# Mutating a helical minibinder against a DUF4783 protein

The target was a DUF4783 domain-containing protein from an Ignavibacteria bacterium: MIRKSFYIILSFSIWIALCEVLYPQSFNPKGQLKDQKLTGDVPRVIFNKIEEGFSLRDINKFSNNISSQTYLSLPNGITGYYSATQVFYILQDFSRIYKPVSFRFLTVNERTDNPYASGYYRYESRGVRGTAQVYISLKLFGNSWKISQITIN

The starting binder had 90 residues: DYYKRLYKELKKRVQRSYKEVKRKSKKGGGASKKLAQDFKPLLDMLDNFDDSSFNDDDDDDEEVSEEAVEQFLDLFRKRFRKYQAELAAQ

Predicted starting complex, target first:
Amino acid sequence: MIRKSFYIILSFSIWIALCEVLYPQSFNPKGQLKDQKLTGDVPRVIFNKIEEGFSLRDINKFSNNISSQTYLSLPNGITGYYSATQVFYILQDFSRIYKPVSFRFLTVNERTDNPYASGYYRYESRGVRGTAQVYISLKLFGNSWKISQITIN
Amino acid sequence: DYYKRLYKELKKRVQRSYKEVKRKSKKGGGASKKLAQDFKPLLDMLDNFDDSSFNDDDDDDEEVSEEAVEQFLDLFRKRFRKYQAELAAQ
Repeated sequence: MIRKSFYIILSFSIWIALCEVLYPQSFNPKGQLKDQKLTGDVPRVIFNKIEEGFSLRDINKFSNNISSQTYLSLPNGITGYYSATQVFYILQDFSRIYKPVSFRFLTVNERTDNPYASGYYRYESRGVRGTAQVYISLKLFGNSWKISQITIN
Repeated sequence: DYYKRLYKELKKRVQRSYKEVKRKSKKGGGASKKLAQDFKPLLDMLDNFDDSSFNDDDDDDEEVSEEAVEQFLDLFRKRFRKYQAELAAQ
């Protein structure tokens, strides 16, 4: 029987062929922060607050860490950029409908120019349990780390 | 190292595609600009994972877990399918 890794590689190859019509380029020039004092929460603390906030269904746990222009991609169909206030209410409503059973990051990278974490969001919606994958990244806004992207699939 | 090579090739192809989408968005209208803006998060996701998983400057030479690679690939594939569906609806 072919290993699971082989099927992942084949799926990736199919996606590569489909993407040949599009030609993206990375815009991530690594800029050094010069003469800046970082304020607010460090990335690890932000990710811990996110885990706590989703687990307890209390978006206030990390609402101060939401950037003014945050990218959302949620399984309820919401996709795009939203203000911090919009994100707060969108996530509050999302967690009310997709009730968290457990939320945990499996991978946390806090030592890059764009720290990120990924993991699983296990939920119950209308009495049916499901599992979604989570990816959350941070970006430096002025002197403070803020959430720049939340993708839940 | 097989996964590392595949990631680097994917990254290059996705980066080239984003450049073209961005260039077309400057010439097109608001719809083309939105598509380029929505593609940027996909590229950022790929770049961030590649840097963390295959960073040669790290003091630790830890192997990339098959489970971590599988989780990321599945996550990226699902998100990219959503983008492609939105693109097709335009």

The site lay mostly on the target's β-strands, mixing tyrosines (Tyr71, Tyr116, Tyr120, Tyr135) with polar residues (Ser73, Ser118, Gln133 and the terminal Asn153). The binder covered it with helices 2 and 3.

All structures and binding changes here came from computational prediction, not measurement. Each mutant was built on the best design so far, the incumbent, and its mutations were kept only if it took over.

## Leu10→Pro, Lys19→Arg, Phe49→Gly, Phe76→Tyr

Of these binder residues, only Phe49 in helix 2 reached the target, grazing its Tyr116. The set likely made a far looser binder than the incumbent. No reliable pose emerged. Proline and glycine both destabilize helices, so the fold may have suffered.

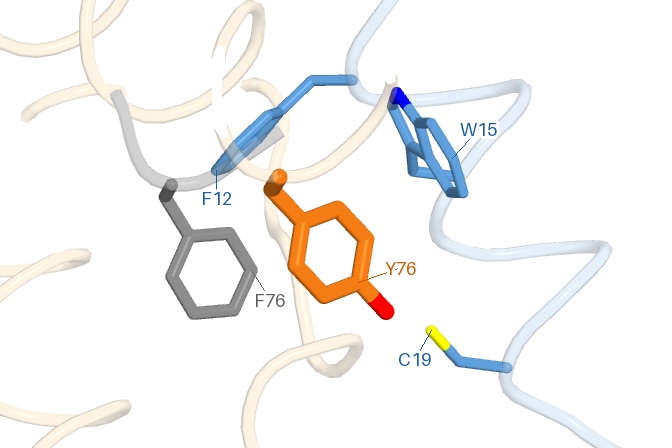
Phe76→Tyr overlaid on the earlier pose, with the old side chain gray, the new one orange, and target Phe12, Trp15 and Cys19 blue. Throughout, dashed lines are the polar contacts of just the one model drawn; the text counts only contacts that most of the models share.

## Tyr3→Lys, Asp74→Phe

Tyr3 in helix 1 had no steady contact, while Asp74 in helix 3 hydrogen-bonded to target Gln133. The prediction flagged a possible large affinity loss. Phenylalanine cannot make that side-chain bond, but without a dependable pose the cause stayed open.

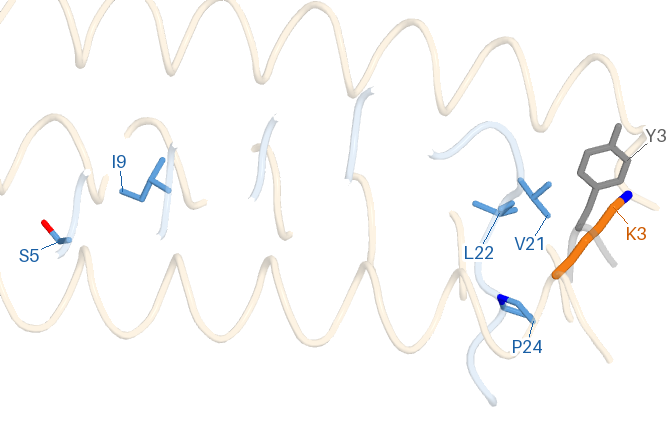
Tyr3→Lys with target Ser5, Ile9 and Leu22.

## Gln15→Met, Arg16→Tyr, Ser52→Tyr, Leu75→Met

Gln15 and Arg16 in helix 1 lacked steady contacts. Ser52 in helix 2 touched target Asn109 and hydrogen-bonded to Tyr116, while Leu75 in helix 3 lay against target Gln133, Val134 and Tyr135. In predicted binding, this mutant was an improvement, and it became the incumbent.

Tyr52 gave up the hydrogen bond but extended its packing to target Thr107. Met75 kept the backbone bonds to target Gln133 and Asn153, Met15 met target Trp15, and the pose shifted. Broader packing may have helped, though no single mutation could be credited.

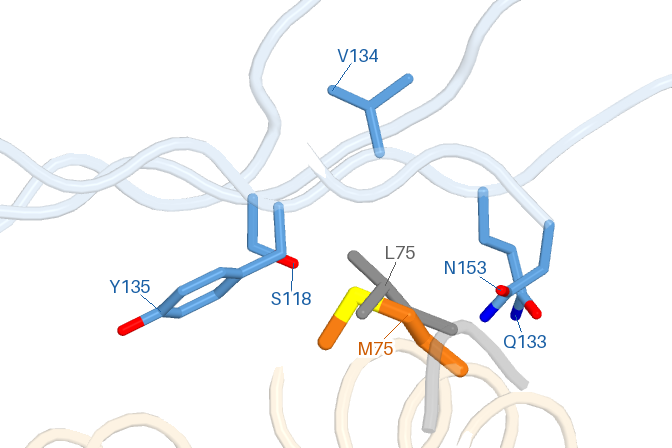
Leu75→Met, old binder overlaid on the new pose, with target Gln133, Tyr135 and Asn153.

## Ser53→Glu, Ala68→Glu

Ser53 in helix 2 had no steady partner, and Ala68 in helix 3 brushed target Leu106 and Thr107. Computationally, the mutant bound much less favorably than the incumbent. Its placement was uncertain; a larger, charged side chain may have fitted poorly beside the target's leucine.

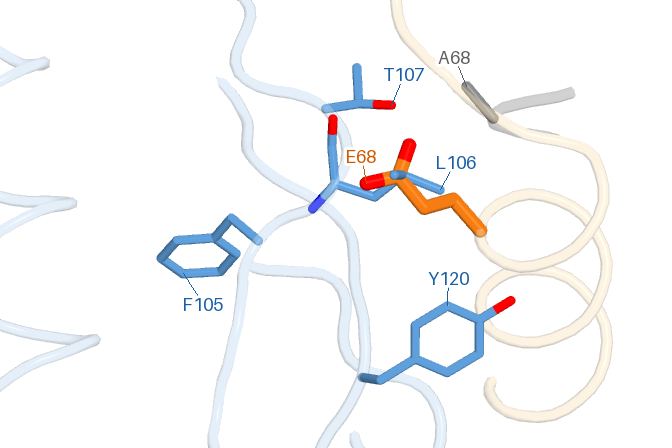
Ala68→Glu on the earlier pose, with target Leu106 and Thr107.

## Tyr52→Ser, Gln71→Leu

Tyr52 rested on target Thr107, Asn109 and Tyr116. Gln71 in helix 3 hydrogen-bonded to target Ser118, the Gly119 backbone and, through its own backbone, Gln133. Carrying both mutations, the binder was predicted to bind worse.

In a shifted pose, Ser52 bonded to target Asn109 and Tyr116 but lost Thr107. Leu71 filled the same spot as glutamine without any of its hydrogen bonds. Either the lost ring or the lost bonds could explain the decline.

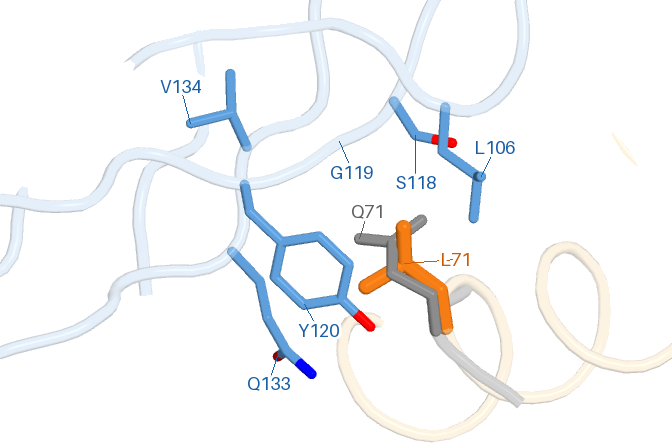
Gln71→Leu with target Ser118, Gly119 and Tyr120.

## Lys40→Arg, Asn48→Asp

In helix 2, Lys40 made no lasting contact, while Asn48 hydrogen-bonded to target Tyr135 and the Asn114 backbone. The pair likely loosened binding greatly. No clear pose resulted. Aspartate cannot donate a side-chain hydrogen bond as asparagine does, which may have mattered.

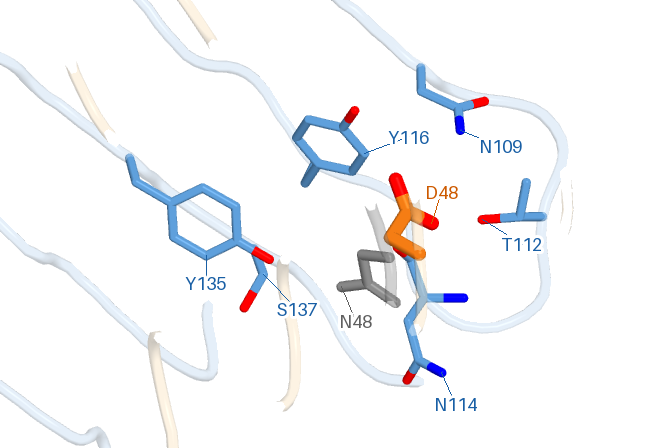
Asn48→Asp on the earlier pose, with target Asn114, Tyr116 and Tyr135.

## Tyr18→Phe, Asp38→Asn

Tyr18 in helix 1 had no steady contact, and Asp38 in helix 2 leaned on target Tyr71. The pair was flagged for a possible steep drop in predicted affinity. The binder could not be placed reliably, and the contacts did not explain why.

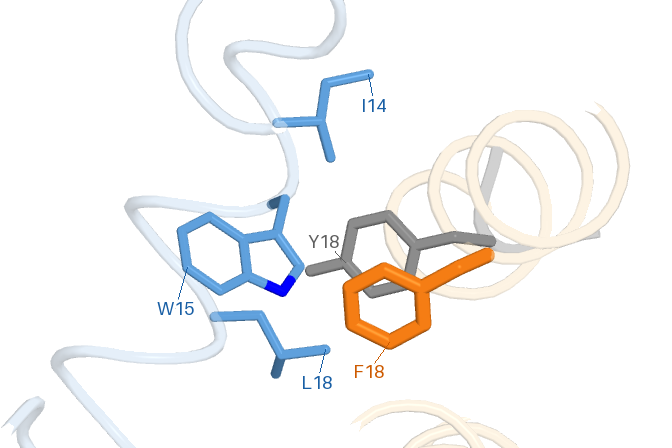
Tyr18→Phe on the earlier pose, with target Ile14, Trp15 and Leu18.

## Asp38→Asn, Arg79→Glu

Asp38 touched target Tyr71, and Arg79 in helix 3 hydrogen-bonded to target Tyr71 and Ser73. In modelled binding, this was a step forward, and both mutations were kept.

Asn38 stayed on target Tyr71, while Glu79 bonded to target Ser73 and Asn153. As the pose shifted, binder Lys82 gained bonds to target Ser73 and Thr79, although helix 2 lost some of its own. Glutamate may have seated helix 3 better on this polar patch. Asp38→Asn had now appeared in both a loss and a gain, so the accompanying mutation mattered.

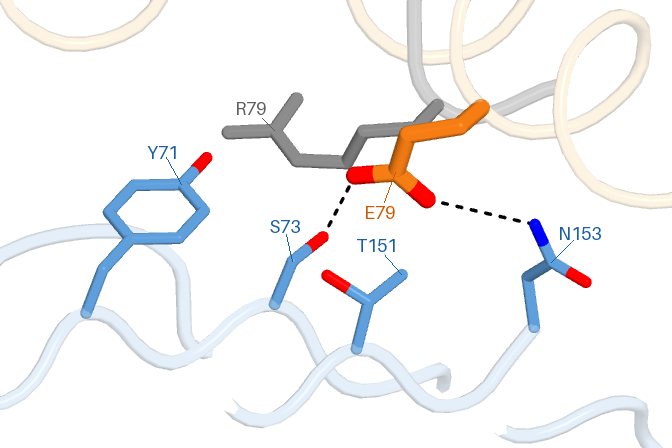
Arg79→Glu with target Tyr71, Ser73, Thr151 and Asn153.

## Asp44→Glu, Met45→Leu, Phe49→Leu, Glu67→Gln

Met45 in helix 2 sat against target Tyr135 and Thr151, and Glu67 in helix 3 against target Leu106. Asp44 and Phe49 skimmed target Lys139 and Tyr116, respectively. Computationally, this mutant bound very unfavorably compared with the incumbent. It had no trustworthy pose, perhaps because so much of helix 2's binding face was reshaped.

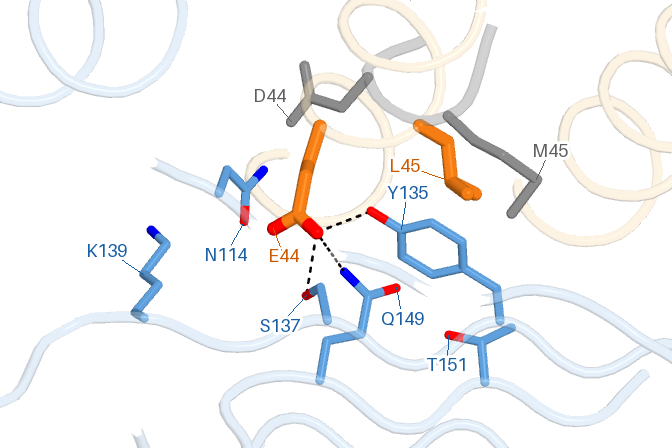
Asp44→Glu and Met45→Leu with target Tyr135, Lys139 and Thr151.

## Asn48→Tyr, Lys82→Gln

Asn48 hydrogen-bonded to target Tyr135, and Lys82 in helix 3 to target Ser73, Thr79 and the Leu74 backbone. With these mutations, the binder was expected to bind far worse. No convincing complex formed. Crowding at 48 and shorter reach at 82 were both plausible causes.

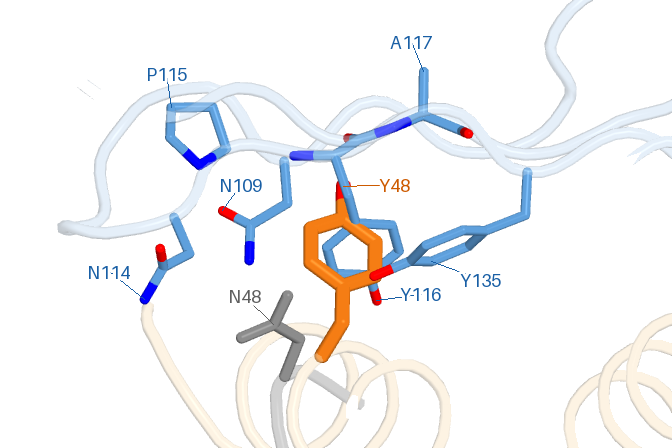
Asn48→Tyr on the earlier pose, with target Asn114, Tyr116 and Tyr135.

## Pro41→Val, Met75→Phe

Pro41 in helix 2 lay on target Tyr71, and Met75 on target Ser118, Gln133, Val134 and Tyr135. The pair likely made a much looser binder. The pose was unresolved, but a rigid ring may not fit where leucine and methionine did.

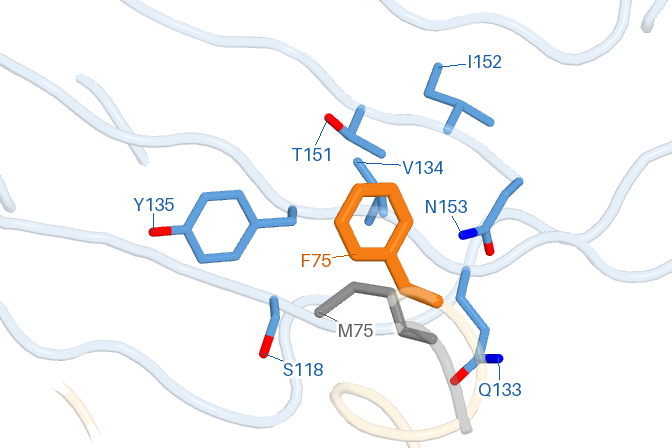
Met75→Phe on the earlier pose, with target Gln133, Val134 and Tyr135.

## Asn48→Trp, Phe49→Met, Glu79→Gln, Glu86→Asp

Asn48 bonded to target Tyr135, and Glu79 to target Ser73 and Asn153. Phe49 grazed target Tyr116, and Glu86 in helix 3 grazed target Thr79. The computed flag was a possible major affinity loss. With no firm pose, tryptophan's bulk and the lost charge at 79 remained only suspects.

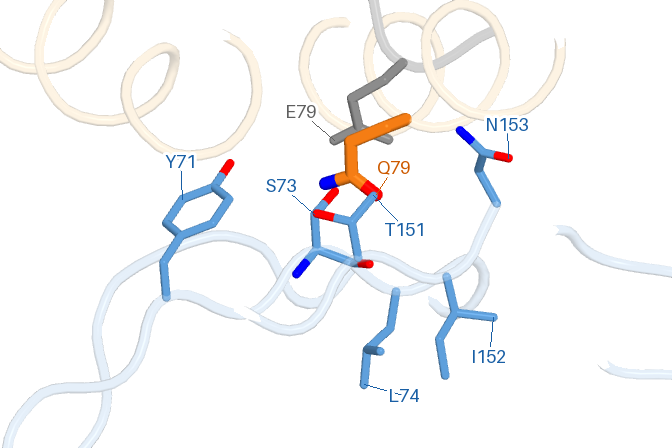
Glu79→Gln on the earlier pose, with target Ser73, Thr151 and Asn153.

## Gln37→Leu, Glu79→Leu

Gln37 in helix 2 just reached target Tyr81, while Glu79 bonded to target Ser73 and Asn153 and touched Thr151. In predicted binding, this was a long step backward.

Leu37 settled against target Tyr81, and Leu79 kept only the packing on target Thr151. The pose shifted, costing binder Met45 and Gln71 some contacts. The extra hydrophobic surface apparently could not replace glutamate's hydrogen bonds.

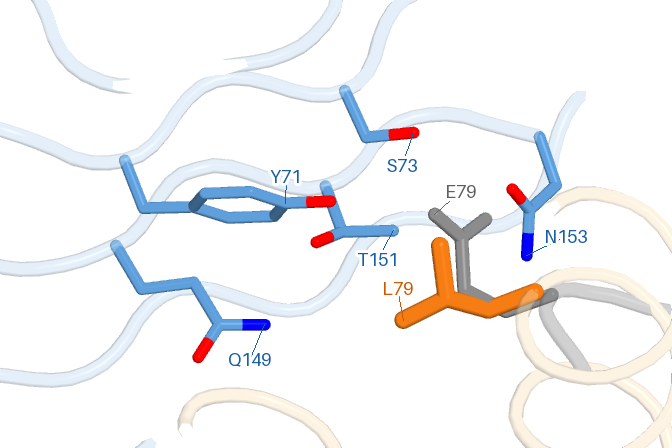
Glu79→Leu, old binder overlaid on the new pose, with target Ser73, Thr151 and Asn153.

## Pro41→Lys, Glu79→Met

Pro41 rested on target Tyr71, and Glu79 linked target Ser73 and Asn153. Computationally, the mutant bound far less favorably than the incumbent. Its position was uncertain. Methionine could not be expected to preserve those polar links, and lysine may have disturbed the packing at 41.

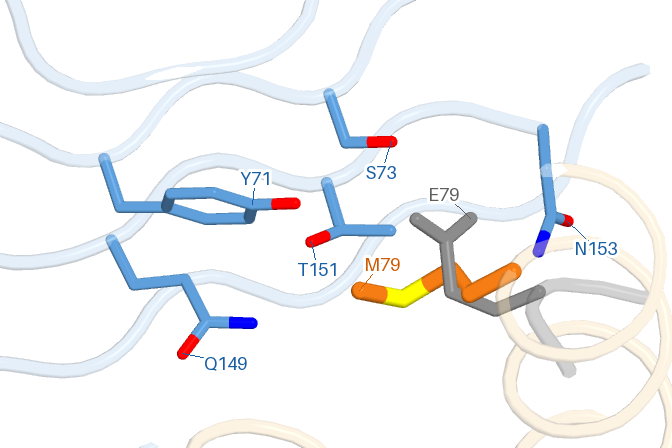
Glu79→Met on the earlier pose, with target Tyr71, Ser73 and Asn153.

## Met75→Tyr, Lys78→Ser

Met75 lay along target Gln133 to Tyr135, and Lys78, a turn further along helix 3, touched target Asn153. Carrying these mutations, the binder was predicted to bind much worse. No credible pose appeared. As with phenylalanine, a ring at 75 may have been too bulky, though neither was tested alone.

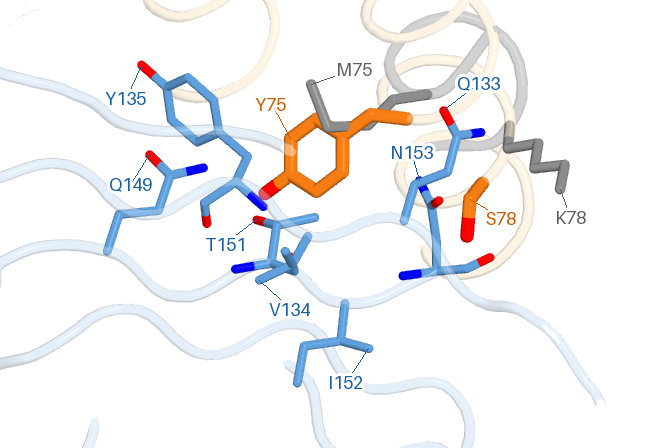
Met75→Tyr and Lys78→Ser on the earlier pose, with target Gln133, Tyr135 and Asn153.

## Phe72→His, Asp74→Asn

Phe72 in helix 3 had no steady contact, and Asp74 hydrogen-bonded to target Gln133. The pair likely made a tighter binder, which became the incumbent.

His72 nestled against target Thr107 and Tyr116 and hydrogen-bonded to Ser118, while Asn74 only brushed target Gln133. Binder Met75 gained contacts as Met45 and Tyr52 lost some. A smaller ring that can also hydrogen-bond plausibly suited this hydroxyl-rich surface, although its effect was not isolated.

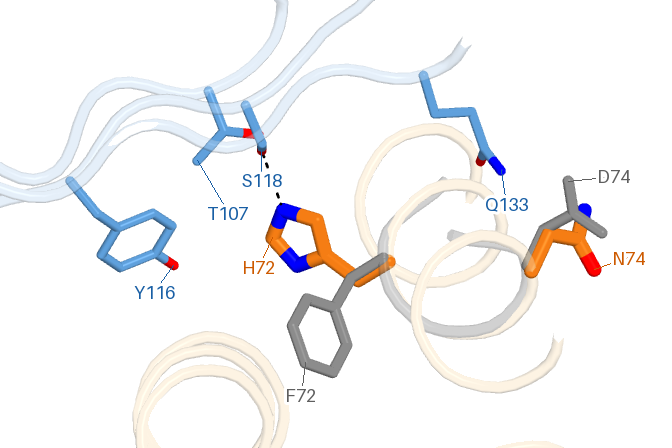
Phe72→His and Asp74→Asn with target Thr107, Tyr116, Ser118 and Gln133.

## Asp51→Glu, Tyr52→Ser

In helix 2, Asp51 had no regular partner, and Tyr52 now touched only target Thr107. The prediction flagged a possible large loss of affinity. The mutant had no settled pose. Both mutants restoring Ser52 had now lost ground, suggesting that the tyrosine mattered.

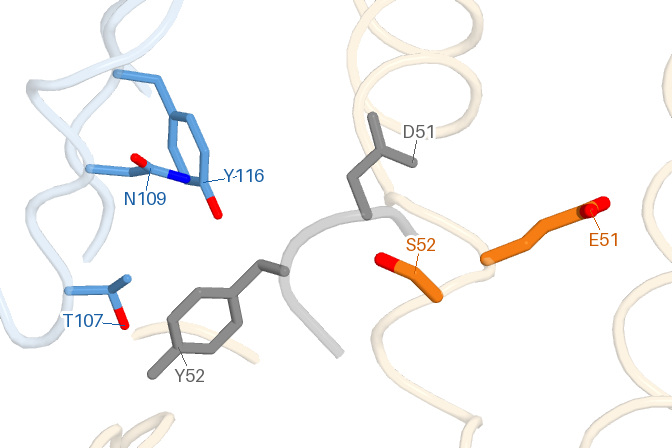
Tyr52→Ser and Asp51→Glu on the earlier pose, with target Thr107, Asn109 and Tyr116.

## Lys34→Val, Pro41→Leu, Glu67→Gln, Gln71→Arg

Lys34 in helix 2 skimmed target Thr79, Pro41 touched target Tyr71, and Glu67 touched target Leu106. Gln71 bonded to target Ser118 and lay against Tyr120. In modelled binding, the set was a large step backward. No reliable complex emerged; arginine may have been too long for glutamine's spot, among other possible causes.

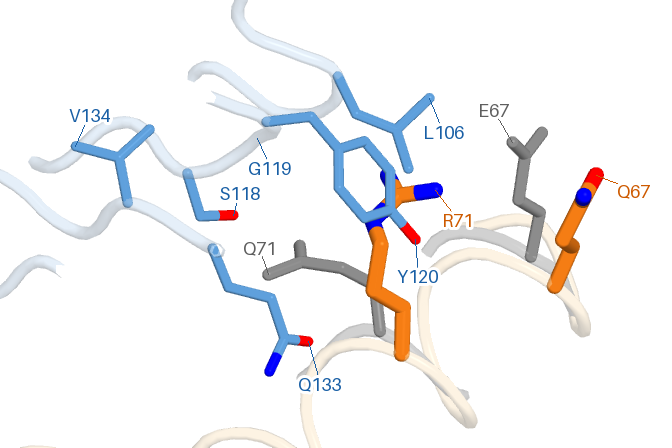
Gln71→Arg and Glu67→Gln on the earlier pose, with target Leu106, Ser118 and Tyr120.

## The resulting design and what this target wants

The best design, predicted to bind far better than the start, carried Gln15→Met, Arg16→Tyr, Asp38→Asn, Ser52→Tyr, Phe72→His, Asp74→Asn, Leu75→Met and Arg79→Glu: DYYKRLYKELKKRVMYSYKEVKRKSKKGGGASKKLAQNFKPLLDMLDNFDDYSFNDDDDDDEEVSEEAVEQHLNMFRKEFRKYQAELAAQ

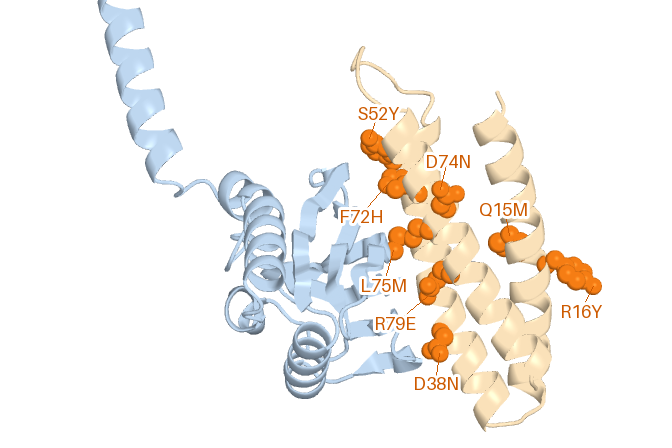
The final complex, with the target pale blue, the binder pale orange and the changed side chains as orange spheres.

Its interface was confidently modelled. On binder helix 3, the predictions favored side chains that both pack and hydrogen-bond: Gln71 and His72 at target Ser118, and Glu79 at target Ser73 and Asn153. Between them they favored a flexible, nonaromatic Met75 across target Gln133 to Tyr135. Binder Lys78, Lys82 and Tyr83 extended the polar network.

On helix 2, they favored compact Asn38 and Pro41 against target Tyr71, hydrophobic Met45 and Phe49 against target Tyr135, and the Asn48 amide bonded to that same tyrosine. Binder Tyr52 supplied a ring for target Thr107, and binder Asp44 formed a salt bridge with target Lys139.

The predictions disfavored mutants with rings at binder positions 48 or 75, hydrophobic residues at 79, glutamate at 68, a return to serine at 52, or replacements for Pro41 and Gln71. Every mutant combined several mutations, so each of these preferences remains an inference.